# Fitting a nanobody to a lipoyl domain

A surface of prolines, valines and leucines offers few side chains that can form hydrogen bonds. A binder has to cover those greasy groups closely and find polar partners among backbone atoms and nearby charges. That is the problem posed by this target, a lipoyl domain-containing protein from Actinomadura.

Target sequence: MESALVPLVVPQLGTAMDEVAVSRWLVQVGDAVRRGDPVVEIEAAKATSELEAPVDGVVTAIHVAEDAEIEVGQLLAEFEDRS

Starting nanobody: DVQLVESGGGLVQAGGSLRLSCAASGFTDDNYIMYWGRQAPGKGREWVSGILISSGATAYASSVKGRFTISRDNAKNTLYLQMNNLKPEDTALYYCVKVPLDYYDDYASASDYAYWGQGTQVTVSS

This is the structural model for those sequences.
């Protein structure tokens, strides 16, 4: 692995992580992003949160479909760092 | 510097078992995820299993749930993947990755953000 790949994983969103799911993707593979851009909406406990791009770069993989249940630490996406 | 070195791969017949190790050094934090990924020839990378180090919480891809078990030995700074009931479709280069969970608090390059092992080959024959 010589490219600077950066994973986005599910963070701890609160004390209760039951029934956490991807609500929708705000980006697709191939999109350019800036660090801090919202990339995915996560629904937990009837609330939504947006996770942000960890780097300036390009989305190289999306591993989880919309509406899929997810767990803390699960890999959601990968980015190639172009910063 | 964090270094990740995988071992334990090899050739095994379908239905067999292997235990992979990922020896980690240079850890200075306790708020991170480690995961196993795999990549078969000509295919994309697949996330296999992860563990949140602070709590010990684990997660698995559906294709391996019930067959693979991720674990760690904090005293040895070693991550394990116990692989049982192996199938030919499990053939891949298996690698470990360390991901700090404090990404949003610091500006860091990708090399400071995630660390990748070089991988260990698992080949499952029918």
């Amino acid at each position: 692995m010589e490219s600077a790949l950066v994973p986005l994983v599910v963070p701890q969103l609160g004390t209760a992580m039951d029934e956490v799911a991807v609500s929708r993707w705000l980006v697709q593979v191939g999109d350019a992003v800036r660090r801090g851009d919202p990339v995915v909406e996560i629904e937990a406990a009837k609330a939504t949160s947006e996770l942000e791009a960890p780097v300036d770069g390009v989305v190289t993989a999306i591993h989880v479909a919309e509406d899929a249940e997810i767990e803390v630490g699960q890999l959601l996406a990968e980015f190639e760092d172009r910063s | 510097d964090v270094q990740l070195v995988e071992s334990g791969g090899g050739l095994v017949q379908a239905g067999g078992s292997l235990r992979l190790s990922c020896a980690a050094s240079g850890f200075t934090d306790d708020n991170y995820i480690m995961y196993w990924g795999r990549q078969a020839p000509g295919k994309g990378r697949e996330w296999v299993s992860g563990i949140l180090i602070s709590s010990g919480a684990t997660a698995y891809a559906s294709s391996v749930k019930g067959r693979f078990t991720i674990s760690r030995d904090n005293a040895k700074n070693t991550l394990y993947l116990q692989m049982n009931n192996l199938k030919p479709e499990d053939t891949a280069l298996y690698y470990c990755v360390k991901v700090p969970l404090d990404y949003y608090d610091d500006y860091a390059s990708a090399s400071d953000y995630a660390y990748w092992g070089q991988g260990t080959q698992v080949t499952v024959s029918s």

Nothing here is measured: every structure and outcome is a computed prediction. Numbering runs sequentially along each chain, without an antibody scheme.

Every swap is in the binder, and each variant is built from and compared with the incumbent, the leading design at that point.

## The Pro7 patch and the Gly73 edge

Can lysine in place of Tyr35, with histidine in place of Tyr113, be regarded as beneficial? Tyr35 in CDR1 covers target Pro7 and Leu75. Tyr113 in CDR3 meets target Val6, Pro7 and Pro54 and hydrogen-bonds to Pro7's backbone.

Prediction: No, it is highly detrimental, and no reliable complex emerges. Both tyrosines cover nonpolar surface, which a charged chain and a smaller, polar ring probably do poorly.

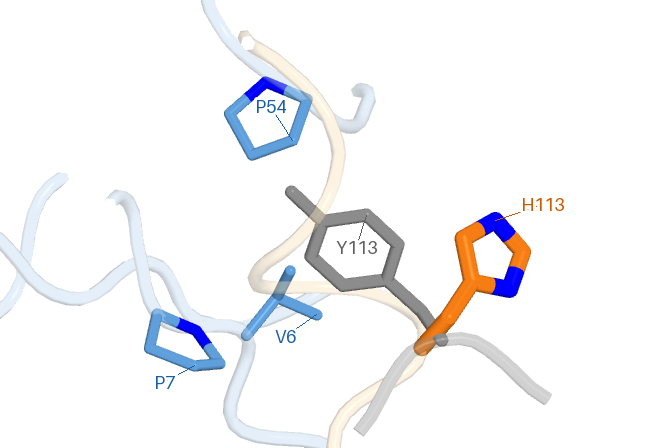
Histidine in place of Tyr113, overlaid on the earlier pose by target Val6, Pro7 and Pro54, with the old side chain gray, the new orange and the target blue. In every panel, a dashed line is a polar contact in that particular model; the text follows the consensus of the predictions, so the two can differ.

True or false: threonine in place of Gly50 (CDR2), with asparagine in place of Ser109 (CDR3), loosens binding? Neither original residue keeps a lasting hold on the target.

Prediction: False; it binds more tightly and becomes the incumbent. Thr50 rests against target Gly73 and hydrogen-bonds to its backbone, while Asn109 only grazes target Arg35. The new bond is the likelier contributor, though the swaps are not separated.

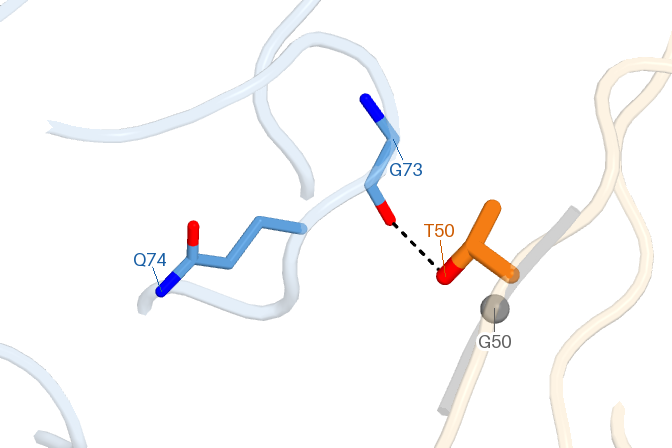
Threonine in place of Gly50, beside target Gly73 and Gln74.

Would valine in place of Leu52 (CDR2), with threonine in place of Val99 (CDR3), mature affinity? Leu52 leans on target Val72, and Val99 on target Pro7.

Prediction: Yes, affinity improves, and both swaps carry forward. Thr99 keeps the Pro7 contact, while Val52 draws back from Val72. Binder Leu101 now reaches target Pro11, and binder Tyr103 gains target Val6 and a hydrogen bond to Pro7's backbone, so the benefit may come from CDR3 settling differently.

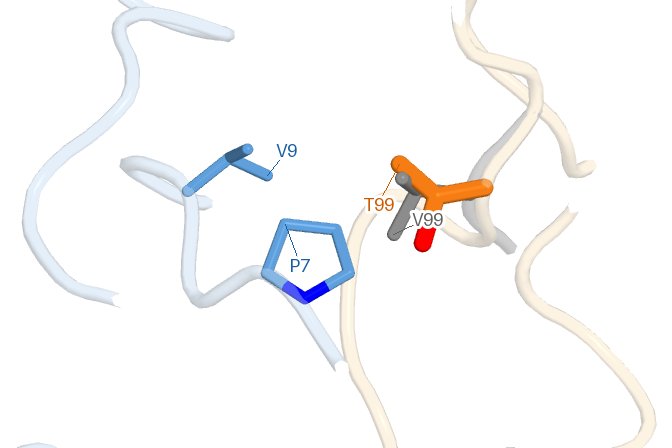
Threonine in place of Val99, near target Pro7 and Val9.

How does tyrosine in place of Asp106, with serine in place of Asn109, change binding? Within CDR3, Asp106 has no regular partner, and Asn109 now just brushes target Ser83.

Prediction: It leaves binding about as is, and the incumbent stays. Neither new side chain engages the target. Binder Tyr103 trades target Val6 and Pro7 for Leu8 and the backbone of Glu52, and the various gains and losses apparently cancel.

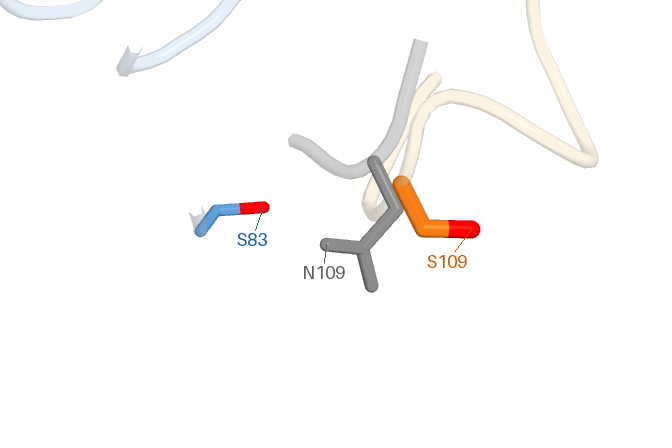
Serine in place of Asn109, with target Ser83.

Is aspartate in place of Tyr35, with serine in place of Thr99, favourable? Both current residues touch target Pro7, and Tyr35 also covers target Leu75.

Prediction: No, it is strongly unfavourable, with no dependable binding geometry. Losing a ring and a methyl group probably uncovers Pro7, and aspartate brings a charge to a greasy patch.

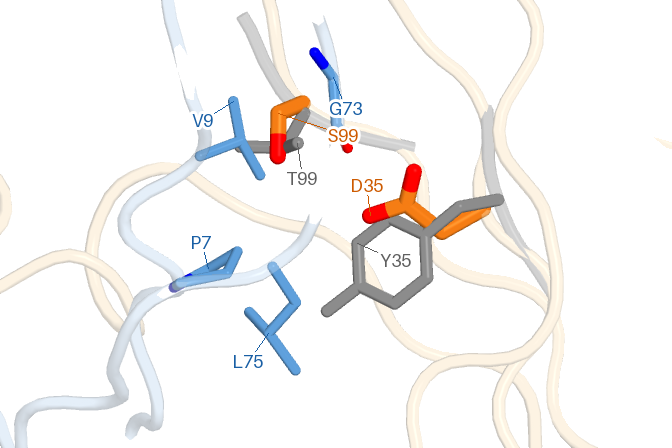
Aspartate in place of Tyr35 and serine in place of Thr99, overlaid on the earlier pose near target Pro7, Val9 and Leu75.

## Around CDR3 and its neighbours

Can leucine in place of both Thr99 and Ala110 be considered beneficial? These CDR3 residues sit against target Pro7 and Pro54, respectively.

Prediction: No, it is detrimental. Leu99 reaches target Pro7 and Val9, and Leu110 meets target Val55 and Asp81. However, binder Leu101 loses target Pro11, and binder Ser111 loses its hydrogen bond to target Asp81. The extra bulk may displace neighbouring contacts.

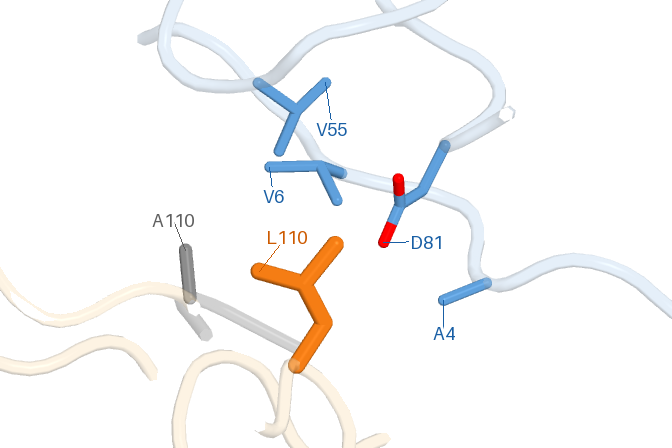
Leucine in place of Ala110, with the old binder overlaid on the new pose near target Ala4, Val6, Val55 and Asp81.

True or false: tyrosine in place of Val52, with isoleucine in place of Asp105 (CDR3), weakens binding? Val52 lightly touches target Val72, and Asp105 skims target Arg35.

Prediction: True, by a wide margin, and the model finds no convincing complex. A ring may not fit where leucine and valine do, and isoleucine removes a negative charge near the arginine.

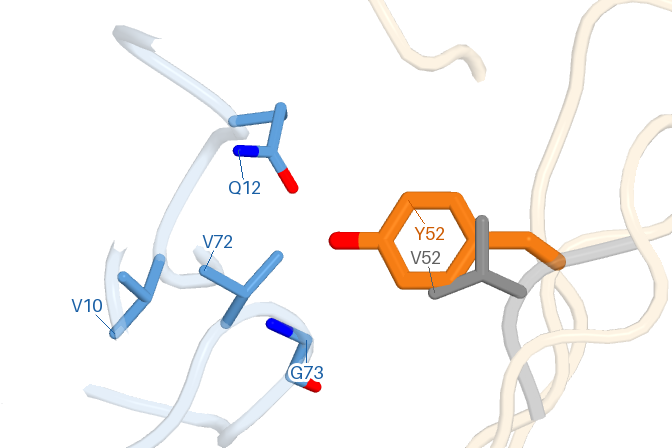
Tyrosine in place of Val52, among target Val10, Gln12, Val72 and Gly73.

Would glycine in place of Tyr107, with methionine in place of Ala114, count as affinity maturation? In CDR3, Tyr107 has a backbone hydrogen bond with target Arg35, and Ala114 grazes target Leu5 and Pro7.

Prediction: No, affinity erodes sharply, and the binder's placement becomes uncertain. Glycine could slacken the loop, while methionine could crowd the target's strand.

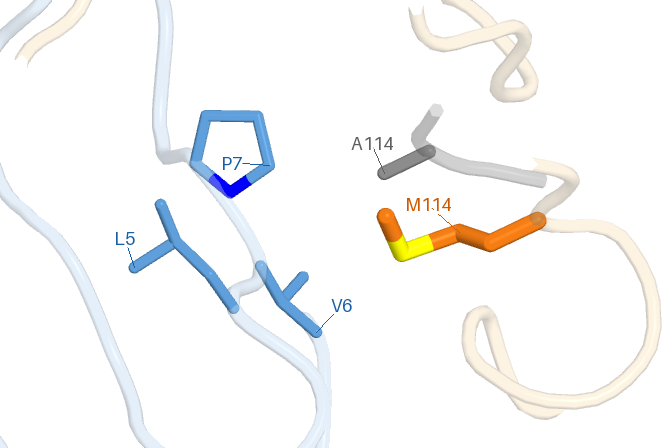
Methionine in place of Ala114, beside target Leu5, Val6 and Pro7.

What do asparagine in place of Thr99 and arginine in place of Leu101 do to binding? Thr99 touches target Pro7, while Leu101, also in CDR3, spans target Pro11 and Val72.

Prediction: They erode it severely, leaving no credible docked structure. An amide and a charged group are probably costly to bury against these hydrocarbon side chains.

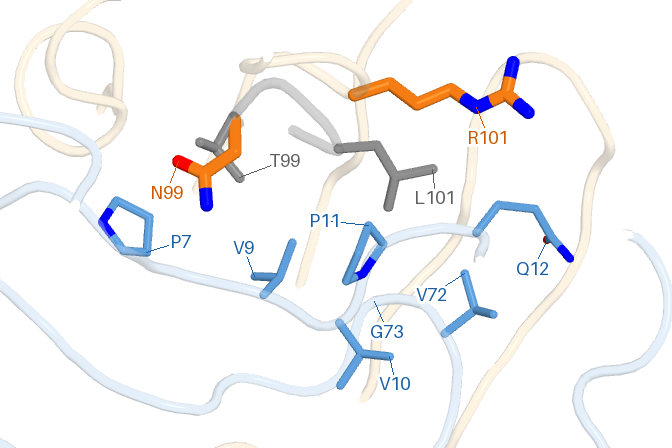
Asparagine in place of Thr99 and arginine in place of Leu101, overlaid on the earlier pose near target Pro7, Pro11 and Val72.

Could isoleucine in place of both Val97 and Ala110 be a favourable change? Val97, at the base of CDR3, brushes target Pro7, and Ala110 rests on target Pro54.

Prediction: No, it is very unfavourable, and the complex cannot be placed reliably. Together with the leucine variant, this suggests limited room at 110, although Ile97 may share the blame.

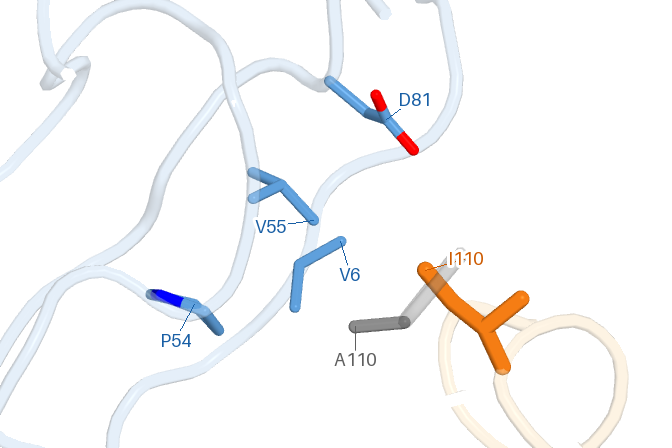
Isoleucine in place of Ala110, near target Val6, Pro54, Val55 and Asp81.

Does methionine in place of Tyr103, with serine in place of Ala108, benefit engagement? In CDR3, Tyr103 lies against target Val6 and Pro54 and hydrogen-bonds to Pro7's backbone. Ala108 skims target Arg35.

Prediction: No, it is detrimental. Met103 makes only glancing contact with Pro7, Ser108 finds no partner, and binder Ala110 and Ser111 let go of target Pro54 and Asp81. Methionine lacks tyrosine's flat ring and hydroxyl, which may be what steadies the loop.

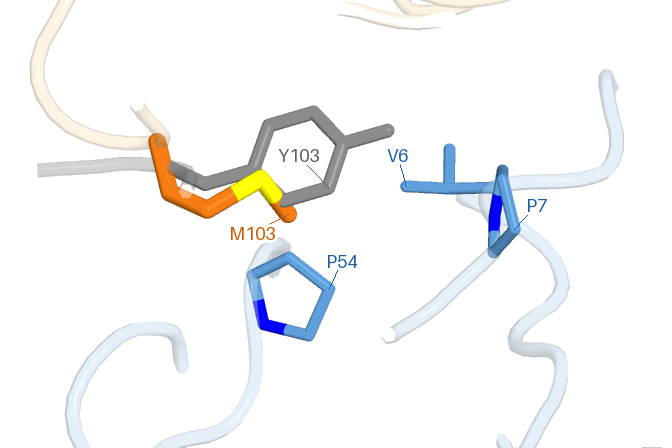
Methionine in place of Tyr103, by target Val6, Pro7 and Pro54.

True or false: leucine in place of Thr50, with asparagine in place of Tyr103, lowers affinity? Thr50 hydrogen-bonds to the backbone of target Gly73. Tyr103 does likewise with target Pro7 while covering Val6 and Pro54.

Prediction: True, it binds far less tightly, with no trustworthy arrangement of the chains. Leucine cannot make threonine's hydrogen bond, and asparagine is probably too short to stand in for tyrosine.

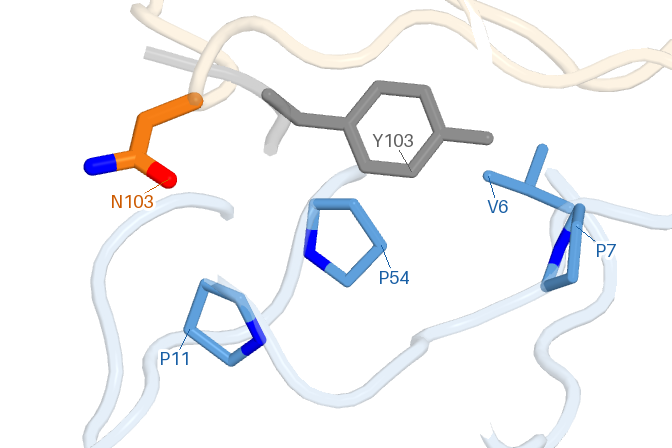
Asparagine in place of Tyr103, overlaid on the earlier pose near target Val6, Pro7, Pro11 and Pro54.

## Polar contacts and the loops around the site

Would glycine in place of Thr50, with leucine in place of Ser111 (CDR3), mature affinity? Thr50 and Ser111 hydrogen-bond to target Gly73 and Asp81, respectively.

Prediction: No, affinity falls steeply. Neither replacement holds the target, and binder Ala110 and Trp116 lose target Pro54 and Pro7. Removing two bonding hydroxyls is a plausible cause. The starting design docks with Gly50, so that swap may be only part of the story.

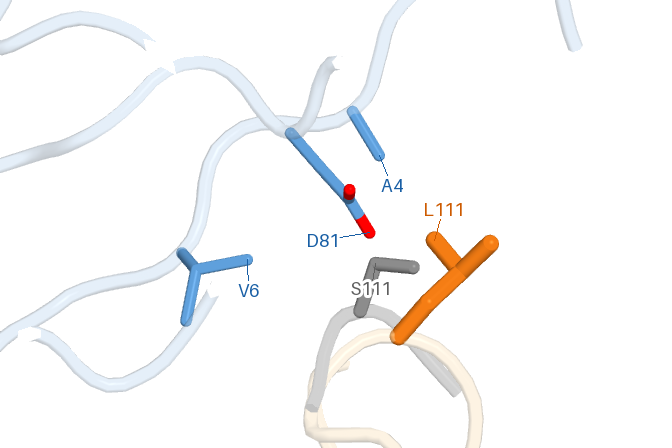
Leucine in place of Ser111, near target Ala4, Val6 and Asp81.

How is binding affected by phenylalanine in place of Tyr104 and leucine in place of Tyr107? In CDR3, Tyr104 grazes target Arg35, Leu51 and Glu52, and Tyr107 has its backbone hydrogen bond with Arg35.

Prediction: Binding erodes badly. Phe104 still brushes Arg35 and Leu107 keeps the bond, though binder Tyr103 slips off target Val6 and binder Ser111 fits less closely against target Asp81. These modest shifts do not explain so large a drop.

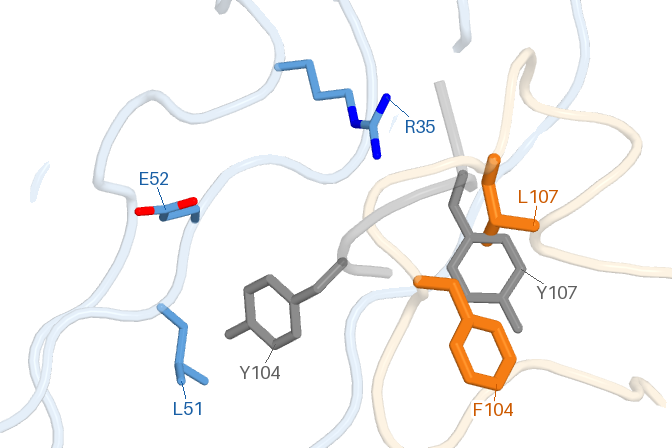
Phenylalanine in place of Tyr104 and leucine in place of Tyr107, by target Arg35, Leu51 and Glu52.

Is glutamine in place of Ile33 (CDR1), with glycine in place of Ser111, a favourable move? Ile33 sits against target Val9 and Gly73, and Ser111 hydrogen-bonds to target Asp81.

Prediction: No, it is markedly unfavourable, and no clear binding mode survives. Glutamine probably suits the valine poorly, and glycine has no hydroxyl to offer the aspartate.

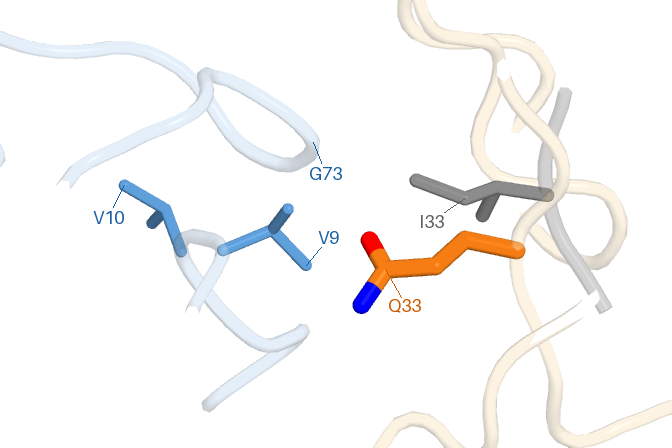
Glutamine in place of Ile33, beside target Val9, Val10 and Gly73.

Can histidine in place of Tyr104, with tyrosine in place of Asp106, be regarded as beneficial? Tyr104 lightly touches target Arg35, Leu51 and Glu52, while Asp106 has no consistent contact.

Prediction: Yes, it is beneficial, and this variant becomes the incumbent. His104 skims Arg35 and Glu52, and Tyr106 settles on target Val55. Binder Tyr103 leaves target Val6, Pro7 and Pro54 for Leu8, Leu51 and a hydrogen bond to Glu52's backbone. The earlier Tyr106 variant shows a similar shift without a net gain or a Val55 contact, so the ring seems to depend on its neighbours, perhaps His104 or the retained Asn109.

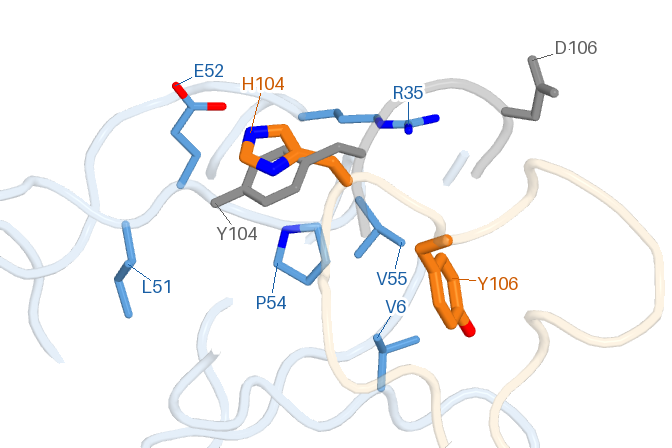
Histidine in place of Tyr104 and tyrosine in place of Asp106, near target Arg35, Leu51, Glu52 and Val55.

True or false: glutamate in place of Pro100, with arginine in place of Tyr103, loosens binding? Pro100 in CDR3 grazes target Val9. Tyr103 now lies along target Leu8, Leu51 and Glu52, bonded to the last one's backbone.

Prediction: True, it binds much less tightly. Glu100 still grazes Val9, but Arg103 holds nothing, despite the target's acidic Glu52. The lost ring probably matters, and removing proline may also relax the loop.

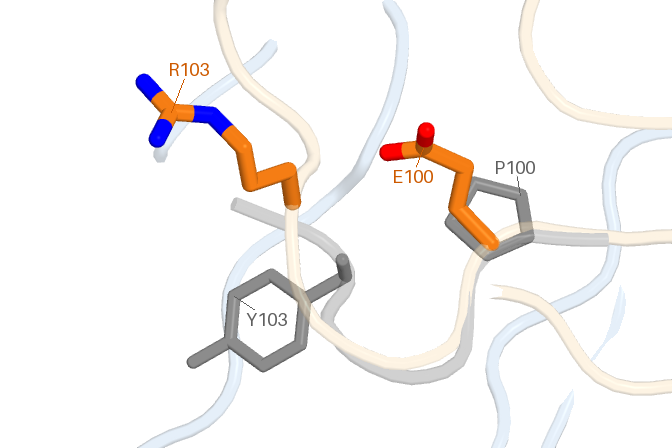
Arginine in place of Tyr103 and glutamate in place of Pro100, with the old binder overlaid on the new pose and no target residue close enough to draw.

## The interface as a whole

The best design overall carries Thr50, Val52, Thr99, His104, Tyr106 and Asn109. It is predicted to bind far better than the starting nanobody, with a confidently modelled interface.

Final sequence: DVQLVESGGGLVQAGGSLRLSCAASGFTDDNYIMYWGRQAPGKGREWVSTIVISSGATAYASSVKGRFTISRDNAKNTLYLQMNNLKPEDTALYYCVKTPLDYHDYYANASDYAYWGQGTQVTVSS

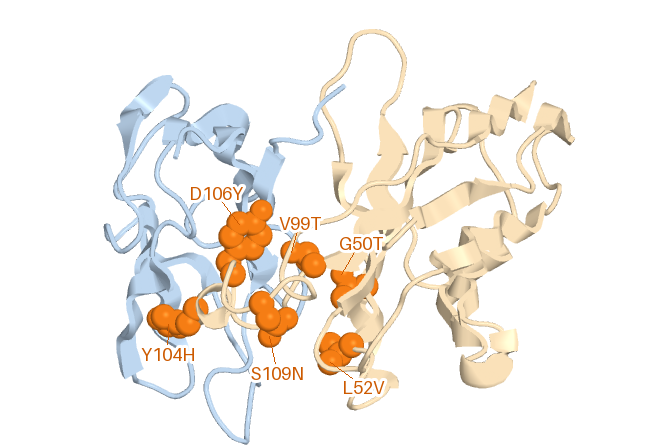
The final complex, with the target pale blue, the binder pale orange and side chains that differ from the start as orange spheres.

Since the swaps come in pairs, preferences at single positions remain inferences. The predictions favour close, largely nonpolar cover for the target's Pro7 and its surroundings. Binder Tyr35, Thr99 and Ala114 share Pro7, while Ile33 covers target Val9 and Leu101 spans target Pro11 and Val72. In the framework, never varied here, Trp47 and Trp116 meet target Leu75 and Leu5, and Arg45 and Lys65 form salt bridges with target Glu78 and Glu71.

They also favour side chains that combine a snug fit with a hydrogen bond to the target's backbone: binder Thr50 at Gly73 and binder Tyr103 at Glu52. Tyrosines at binder positions 106 and 107 cover target Val55, in a loop that also carries His104.

Variants fare worse in the predictions when they put charge at binder positions 35 or 101, add bulk at 52, 110 or 114, or give up Ile33, Tyr103 or Ser111. At 99, compact, branched threonine or valine looks preferable to serine, asparagine or leucine.